A lone arginine stands among aspartates and glutamates at the site this antibody Fv addresses on a Thoeris anti-defense 2-like domain-containing protein from Schitoviridae. All structures and binding outcomes here come from a predictive model, not from measurement.

Target sequence: MNVEMAAEGQFEYALIKLKANLAMSRRGWNGENQFVYYVPANEYPAQTGIAQLAFPSNAVPYEGYFALKNAQGKVSVWVPSTGDLLADDWYEFDMAAYFQEQTALPSP

Starting Fv: VH: QVQLVQSGAEVKKPGASVKVSCKAFGYSIISAYIHWVRQAPGQGLEWVGWIDPYNGNTNYAQKFQGRVTMTRDTSISTAYMELSRLRSDDTAVYYCARAHKNTRAYDIWGQGTMVTVSS VL: DIQMTQSPSSVSASVGDRVTIACRASESVGLRLNWYQQRPGKAPQLLIRAASYLGSGVPSRFSGSGSGTDFTLTINSLQPEDFATYYCQQSSKSTATFGGGTKLEIK

The prefixes H: and L: mark the binder's heavy and light chains, and unprefixed residues belong to the target. Numbering is sequential along each chain, not an antibody scheme.

The arginine, Arg27, sits in a loop facing the heavy chain, which also reaches Glu8 and the stretch from Asp88 to Asp94. The light chain meets Asp94 and the helix carrying Ala96, Ala97, Gln100 and Glu101. Each round is built on and compared with the reference, the best design so far, beginning with the starting Fv.

Round 1 makes the swap H:Asp52Tyr in CDR-H2, which is predicted to impair binding. The aspartate forms a salt bridge with Arg27, while the tyrosine variant has no reliable placement on the target. Losing the arginine's counter-charge is a likely cause, though added bulk may contribute. The aspartate stays.

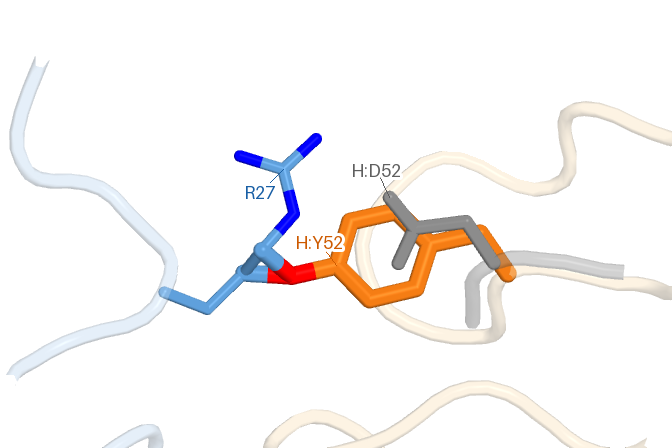
H:Asp52Tyr beside Arg27, with the old side chain in gray, the new one in orange and the target in blue. In every panel, a dashed line is a polar contact in that particular model; a bond that most other predictions lack is treated as absent in the text.

In round 2, H:Asn102His in CDR-H3 is expected to hurt. The asparagine rests against Phe93 and hydrogen-bonds to the backbone of Asp94. The variant's pose is uncertain, but a backbone partner demands precise geometry, which the larger ring may fail to supply. The swap is dropped.

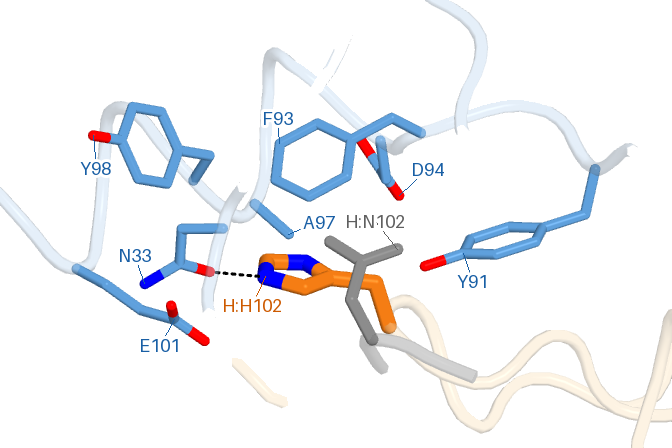
H:Asn102His among target residues including Tyr91, Phe93 and Asp94.

Round 3 pairs H:Tyr54Ser in CDR-H2 with L:Leu31Thr in CDR-L1, and predicted binding is about the same. The tyrosine lies across Arg27, Gly28 and Asp89, whereas serine hydrogen-bonds to Arg27. That arginine also gains a hydrogen bond from the H:Ile30 backbone and loses one from H:Tyr33. Threonine touches Gln100 as leucine does. Polar contact may offset lost packing, and the reference stands.

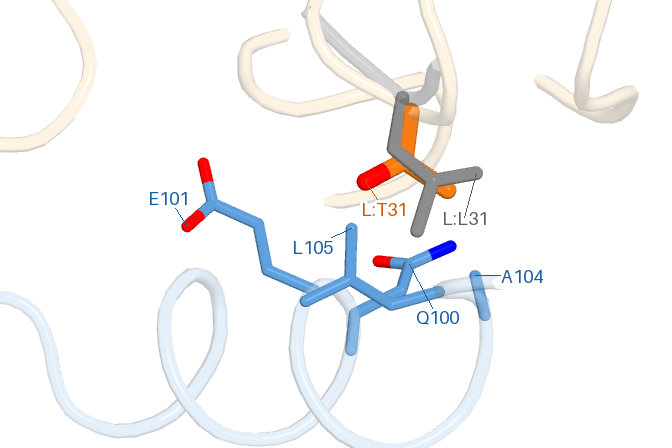
L:Leu31Thr with Gln100, Glu101, Ala104 and Leu105.

The round 4 variant, with H:Ser31Lys in CDR-H1 and L:Arg32Lys in CDR-L1, is expected to be a weaker binder. In the reference, the serine sits against Asp89 and the arginine forms a salt bridge with Glu101. The variant cannot be placed with confidence, so crowding near Asp89 and poorer pairing with Glu101 both remain possible. Neither swap is kept.

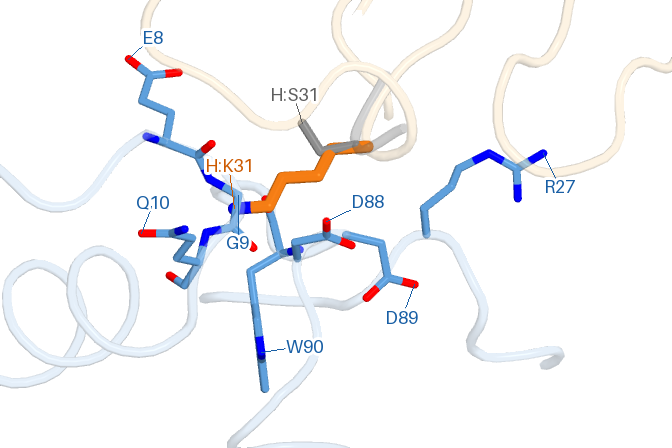
H:Ser31Lys, laid onto the reference pose, near Glu8, Arg27, Asp88 and Asp89.

Round 5 combines H:Tyr33His in CDR-H1 and L:Tyr53Asn in CDR-L2, with little expected effect. Histidine preserves both the packing and the hydrogen bond to Arg27. Asparagine gives up the tyrosine's contact with Ala96 and its packing against Gln100, and hydrogen-bonds to Gln100 instead. The trade appears even, so the reference is unchanged.

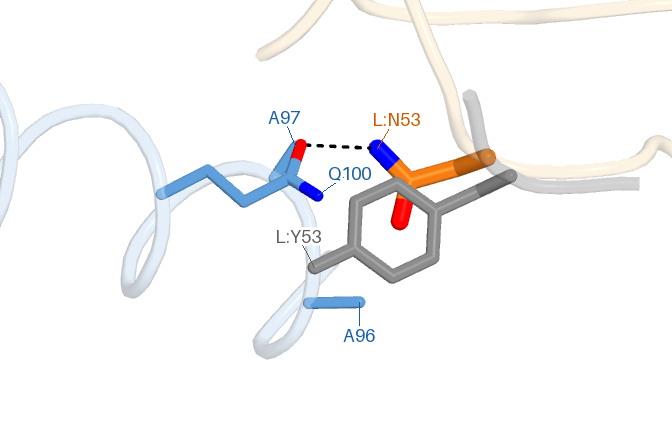
L:Tyr53Asn facing Ala96, Ala97 and Gln100.

H:Asn102Trp, in round 6, is predicted to impair binding. No dependable pose emerges, but an indole seems unlikely to fit against Phe93 while reproducing the amide's hydrogen bond to the Asp94 backbone. As with histidine, the inference is that a ring suits this CDR-H3 position poorly. Asparagine remains.

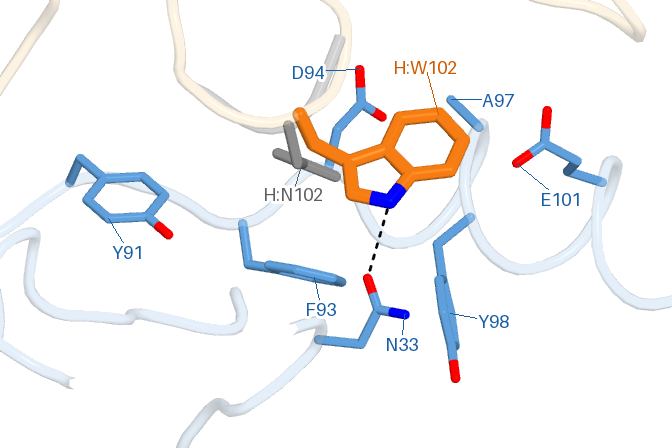
H:Asn102Trp with nearby Asn33, Phe93, Asp94 and Tyr98.

Round 7 tries H:Ile30Tyr in CDR-H1 and leaves predicted binding essentially level. Either side chain lies against Asp88 and Asp89, suggesting that this loop has room for a ring but offers it nothing extra. The swap is not carried forward.

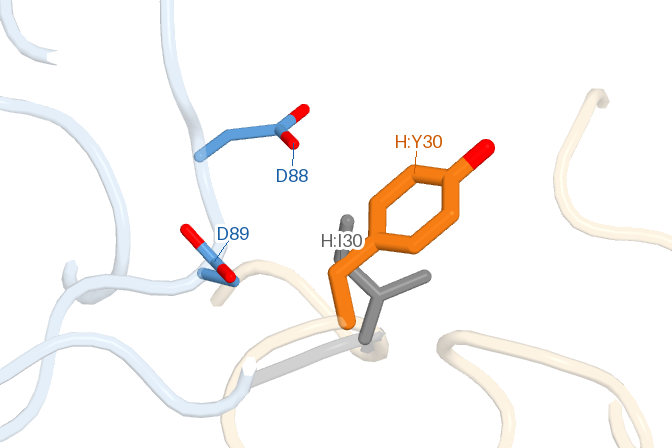
H:Ile30Tyr next to Asp88 and Asp89.

In round 8, H:Lys101Trp in CDR-H3 is expected to hurt. The lysine contacts Arg27 and Tyr91, bringing its positive charge close to the arginine's. Tryptophan removes that charge, yet the variant finds no convincing pose, perhaps because the ring is too large for the space. The reference holds.

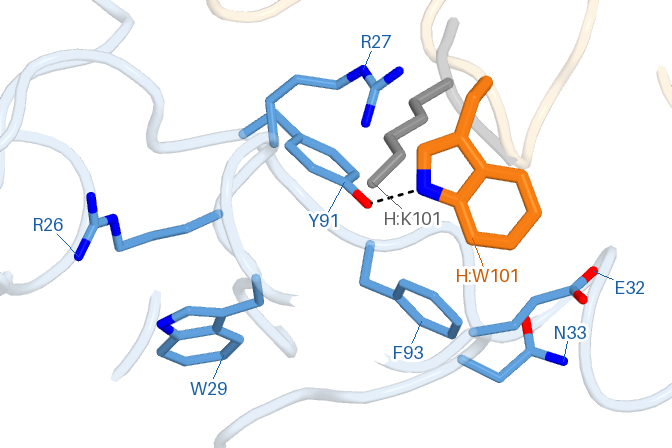
H:Lys101Trp amid target residues including Arg27, Trp29 and Tyr91.

Round 9 makes the framework swap L:Arg49Lys, and the result is expected to be a weaker binder. The arginine lies against Asp94 and forms a salt bridge with it. Lysine keeps the charge, but the complex becomes uncertain, which suggests that the reach or forked shape of the guanidinium group matters. Arginine is retained.

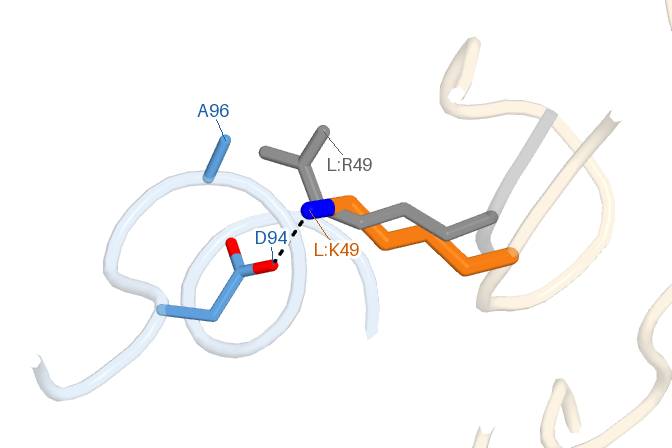
L:Arg49Lys beside Asp94 and Ala96.

Together, H:His100Lys in CDR-H3 and L:Arg49Tyr are predicted to impair binding in round 10. The histidine touches Tyr91 and Asp94 and hydrogen-bonds to the Glu92 backbone. The new contacts cannot be read reliably, although tyrosine has no charge to pair with Asp94. Either swap could be responsible, and both are discarded.

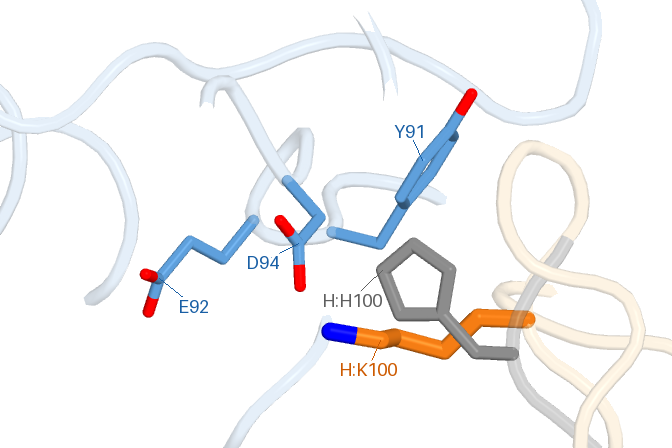
H:His100Lys with Tyr91, Glu92 and Asp94.

Round 11 tries H:Lys101Val, which is predicted to improve binding. Valine still packs against Arg27 and Tyr91 but puts no positive charge beside the arginine. Elsewhere, the H:Ile30 backbone gains a hydrogen bond to Arg27 and L:Lys93 a salt bridge with Glu32, while H:His100 leaves Tyr91. Since tryptophan is also neutral, the benefit probably depends on relieving repulsion with a compact side chain. This variant becomes the reference.

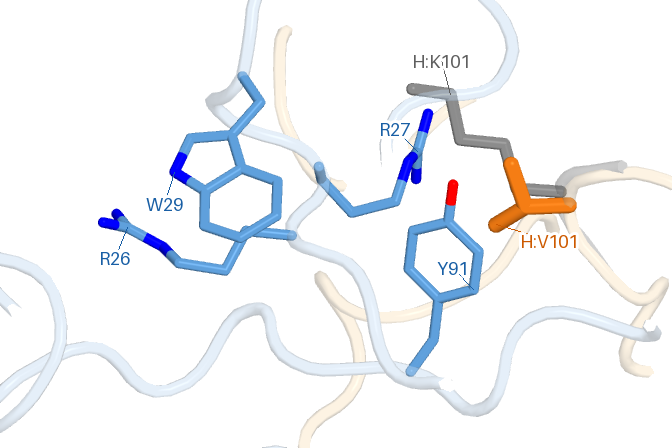
H:Lys101Val among Arg26, Arg27, Trp29 and Tyr91.

L:Ser28Ile in CDR-L1, the round 12 swap, is expected to make little difference. Neither residue holds a lasting contact with the target, so the added hydrophobic surface presumably goes unused. Serine stays.

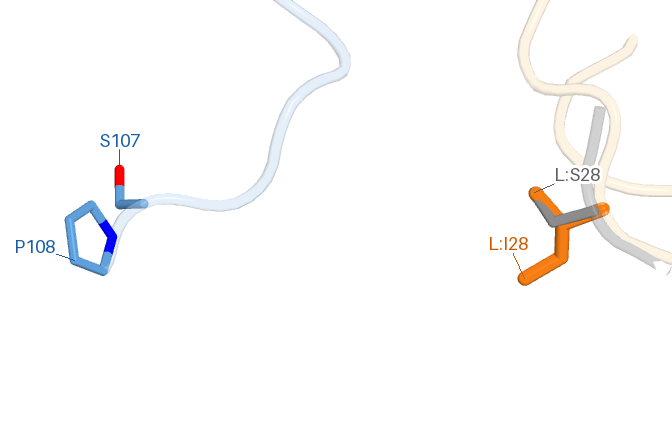
L:Ser28Ile shown with Ser107 and Pro108.

In round 13, H:Tyr27Asn in CDR-H1 is expected to hurt. Both residues lie against Glu8, and the variant even adds a backbone-to-backbone hydrogen bond between H:Gly26 and Glu8. The contacts do not explain the result, though the ring might help shape the binder's loop. Tyrosine is kept.

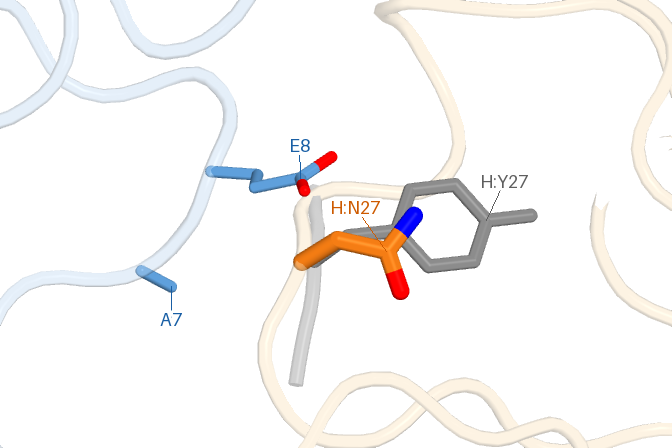
H:Tyr27Asn next to Ala7 and Glu8.

Round 14 joins H:Asn102Ser with L:Arg49Tyr, and the variant is expected to be a far weaker binder. Both original residues hold Asp94, the asparagine by its backbone and the arginine by its carboxylate. No trustworthy pose remains. Disturbing both holds at once may explain the size of the drop, but their shares cannot be separated. The pair is rejected.

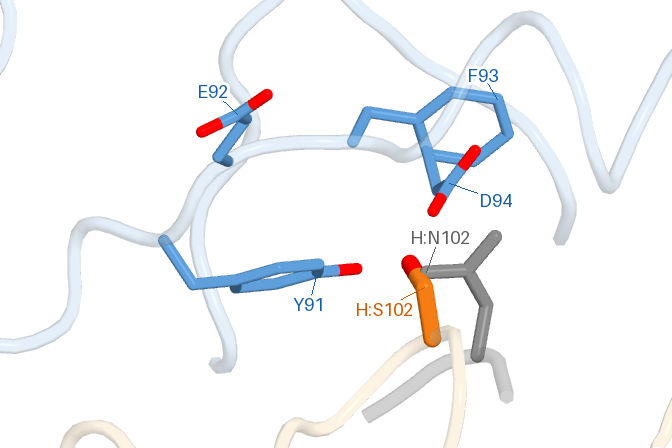
H:Asn102Ser alongside Tyr91, Glu92, Phe93 and Asp94.

With H:His100Ile and L:Leu31Tyr in round 15, predicted binding hardly moves. Isoleucine loses the hydrogen bond to the Glu92 backbone and only grazes Asp94, while tyrosine covers Gln100 and Ala104 as leucine does in the current reference. H:Thr103 gains contact with Ala97, but the L:Tyr53 hydrogen bond to Ala96 and the L:Lys93 salt bridge disappear. The histidine's contacts thus look dispensable in this setting. Neither swap is adopted.

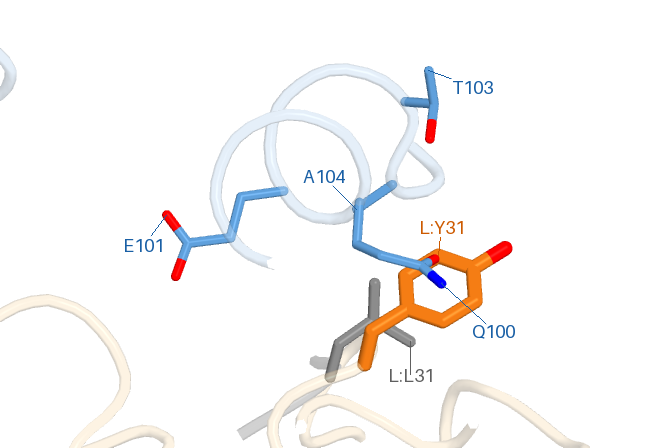
L:Leu31Tyr with Gln100, Glu101, Thr103 and Ala104.

Round 16 pairs H:His100Arg with L:Ala50Leu in CDR-L2, a combination that is expected to help. Arginine exchanges the histidine's contacts at Glu92 and Asp94 for a salt bridge with Glu8, and leucine extends the alanine's packing from Ala97 to Ala96. H:Gly26 gains a backbone hydrogen bond with Glu8. Packing is lost between H:Tyr33 and Arg27 and between L:Arg49 and Asp94, though the latter pair keeps its salt bridge, and L:Tyr53 loses its hydrogen bond to Ala96. The gain could reflect charge pairing, fuller coverage of the helix or both. Both swaps enter the reference.

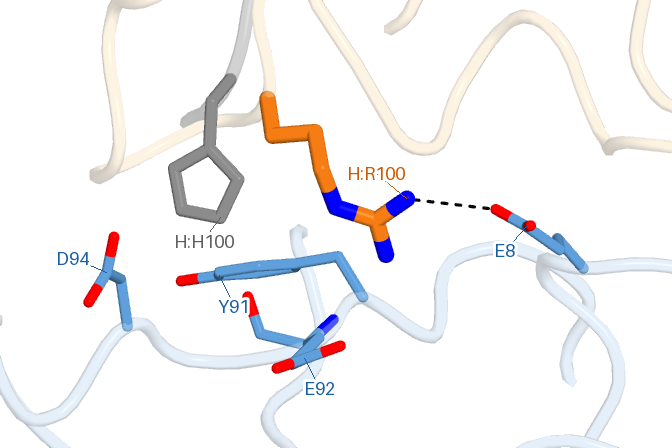
H:His100Arg with Glu8, Tyr91, Glu92 and Asp94.

In round 17, H:Arg100Ser and L:Arg49Tyr are predicted to impair binding severely. The salt bridges to Glu8 and Asp94 both go, as serine makes no persistent contact and tyrosine merely brushes Asp94. H:Asn102 also loses its hydrogen bond to the Asp94 backbone. Withdrawing positive partners from such an acidic surface is the likely cost, so both arginines stay.

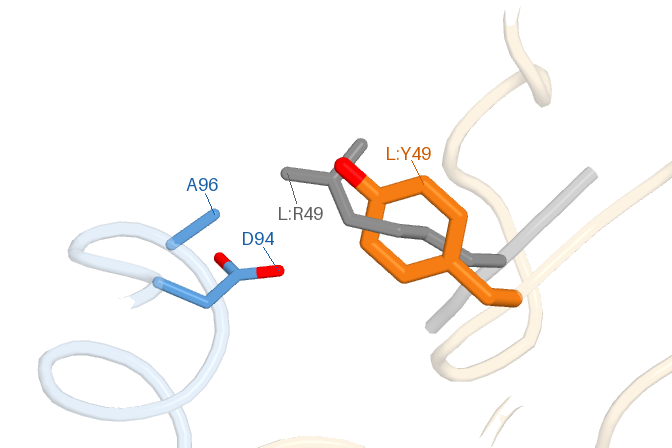
L:Arg49Tyr beside Asp94 and Ala96.

Round 18 makes the swap L:Tyr53Leu, and the variant is expected to be a stronger binder. In the reference the tyrosine now touches only Ala96, whereas leucine lies across Ala96, Ala97 and Gln100. L:Leu31 and L:Leu50 gain contact with Glu101, the latter leaving Ala96, and L:Ser52 hydrogen-bonds to Gln100. A branched aliphatic side chain seems to fit the helix's small alanines better than the ring does. The swap is carried forward.

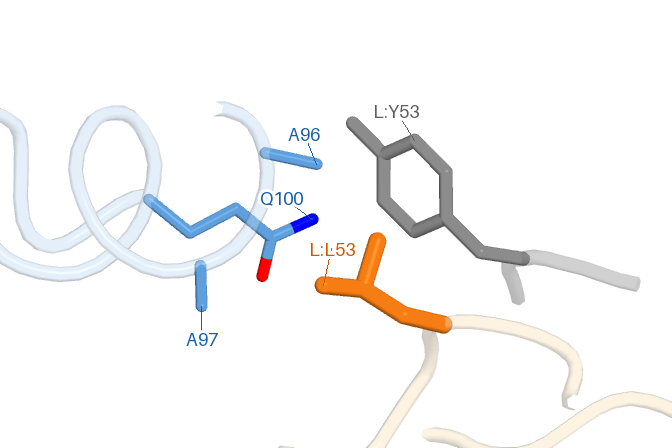
L:Tyr53Leu facing Ala96, Ala97 and Gln100.

The best design overall is the round 18 variant, carrying H:His100Arg, H:Lys101Val, L:Ala50Leu and L:Tyr53Leu. It is expected to be a far stronger binder than the start, although its modelled interface is only moderately certain.

Final Fv: VH: QVQLVQSGAEVKKPGASVKVSCKAFGYSIISAYIHWVRQAPGQGLEWVGWIDPYNGNTNYAQKFQGRVTMTRDTSISTAYMELSRLRSDDTAVYYCARARVNTRAYDIWGQGTMVTVSS VL: DIQMTQSPSSVSASVGDRVTIACRASESVGLRLNWYQQRPGKAPQLLIRLASLLGSGVPSRFSGSGSGTDFTLTINSLQPEDFATYYCQQSSKSTATFGGGTKLEIK

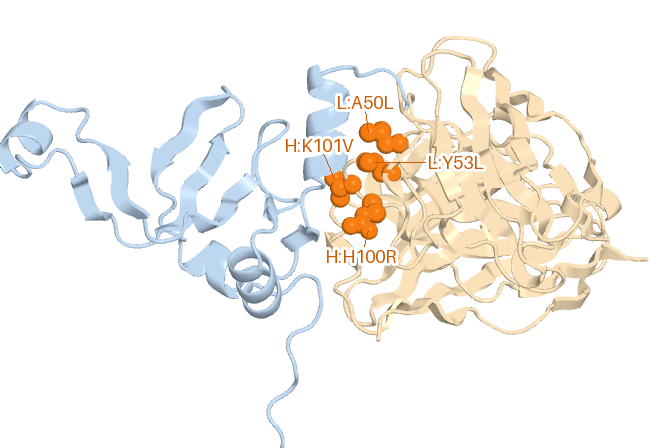
The whole final complex, with the target in pale blue, the binder in pale orange and side chains that differ from the start as orange spheres.

The predictions favor a binder that holds Asp94 from both chains, with L:Arg49 on its carboxylate and H:Asn102 on its backbone. Around Arg27, they favor the negative charge of H:Asp52 and a compact, neutral neighbor such as H:Val101. Glu8 is met by H:Arg98, the ring of H:Tyr27 and the CDR-H1 backbone. Along the helix, the preference is for aliphatic packing from L:Leu53, with L:Leu50 beside it and L:Arg32 paired with Glu101. L:Leu50 and H:Arg100 are supported only as a pair, and the H:Arg100 salt bridge does not persist in the final model.

The changes to avoid, on these predictions, are replacing L:Arg49 even with lysine, putting a ring in place of H:Asn102 or H:Asp52, shrinking H:Tyr27 to asparagine, and setting positive charge or great bulk where H:Val101 meets Arg27. H:Ile30, H:Tyr33, H:Tyr54, L:Ser28 and L:Leu31 appear more forgiving, since the variants tried there bring no clear predicted gain or loss.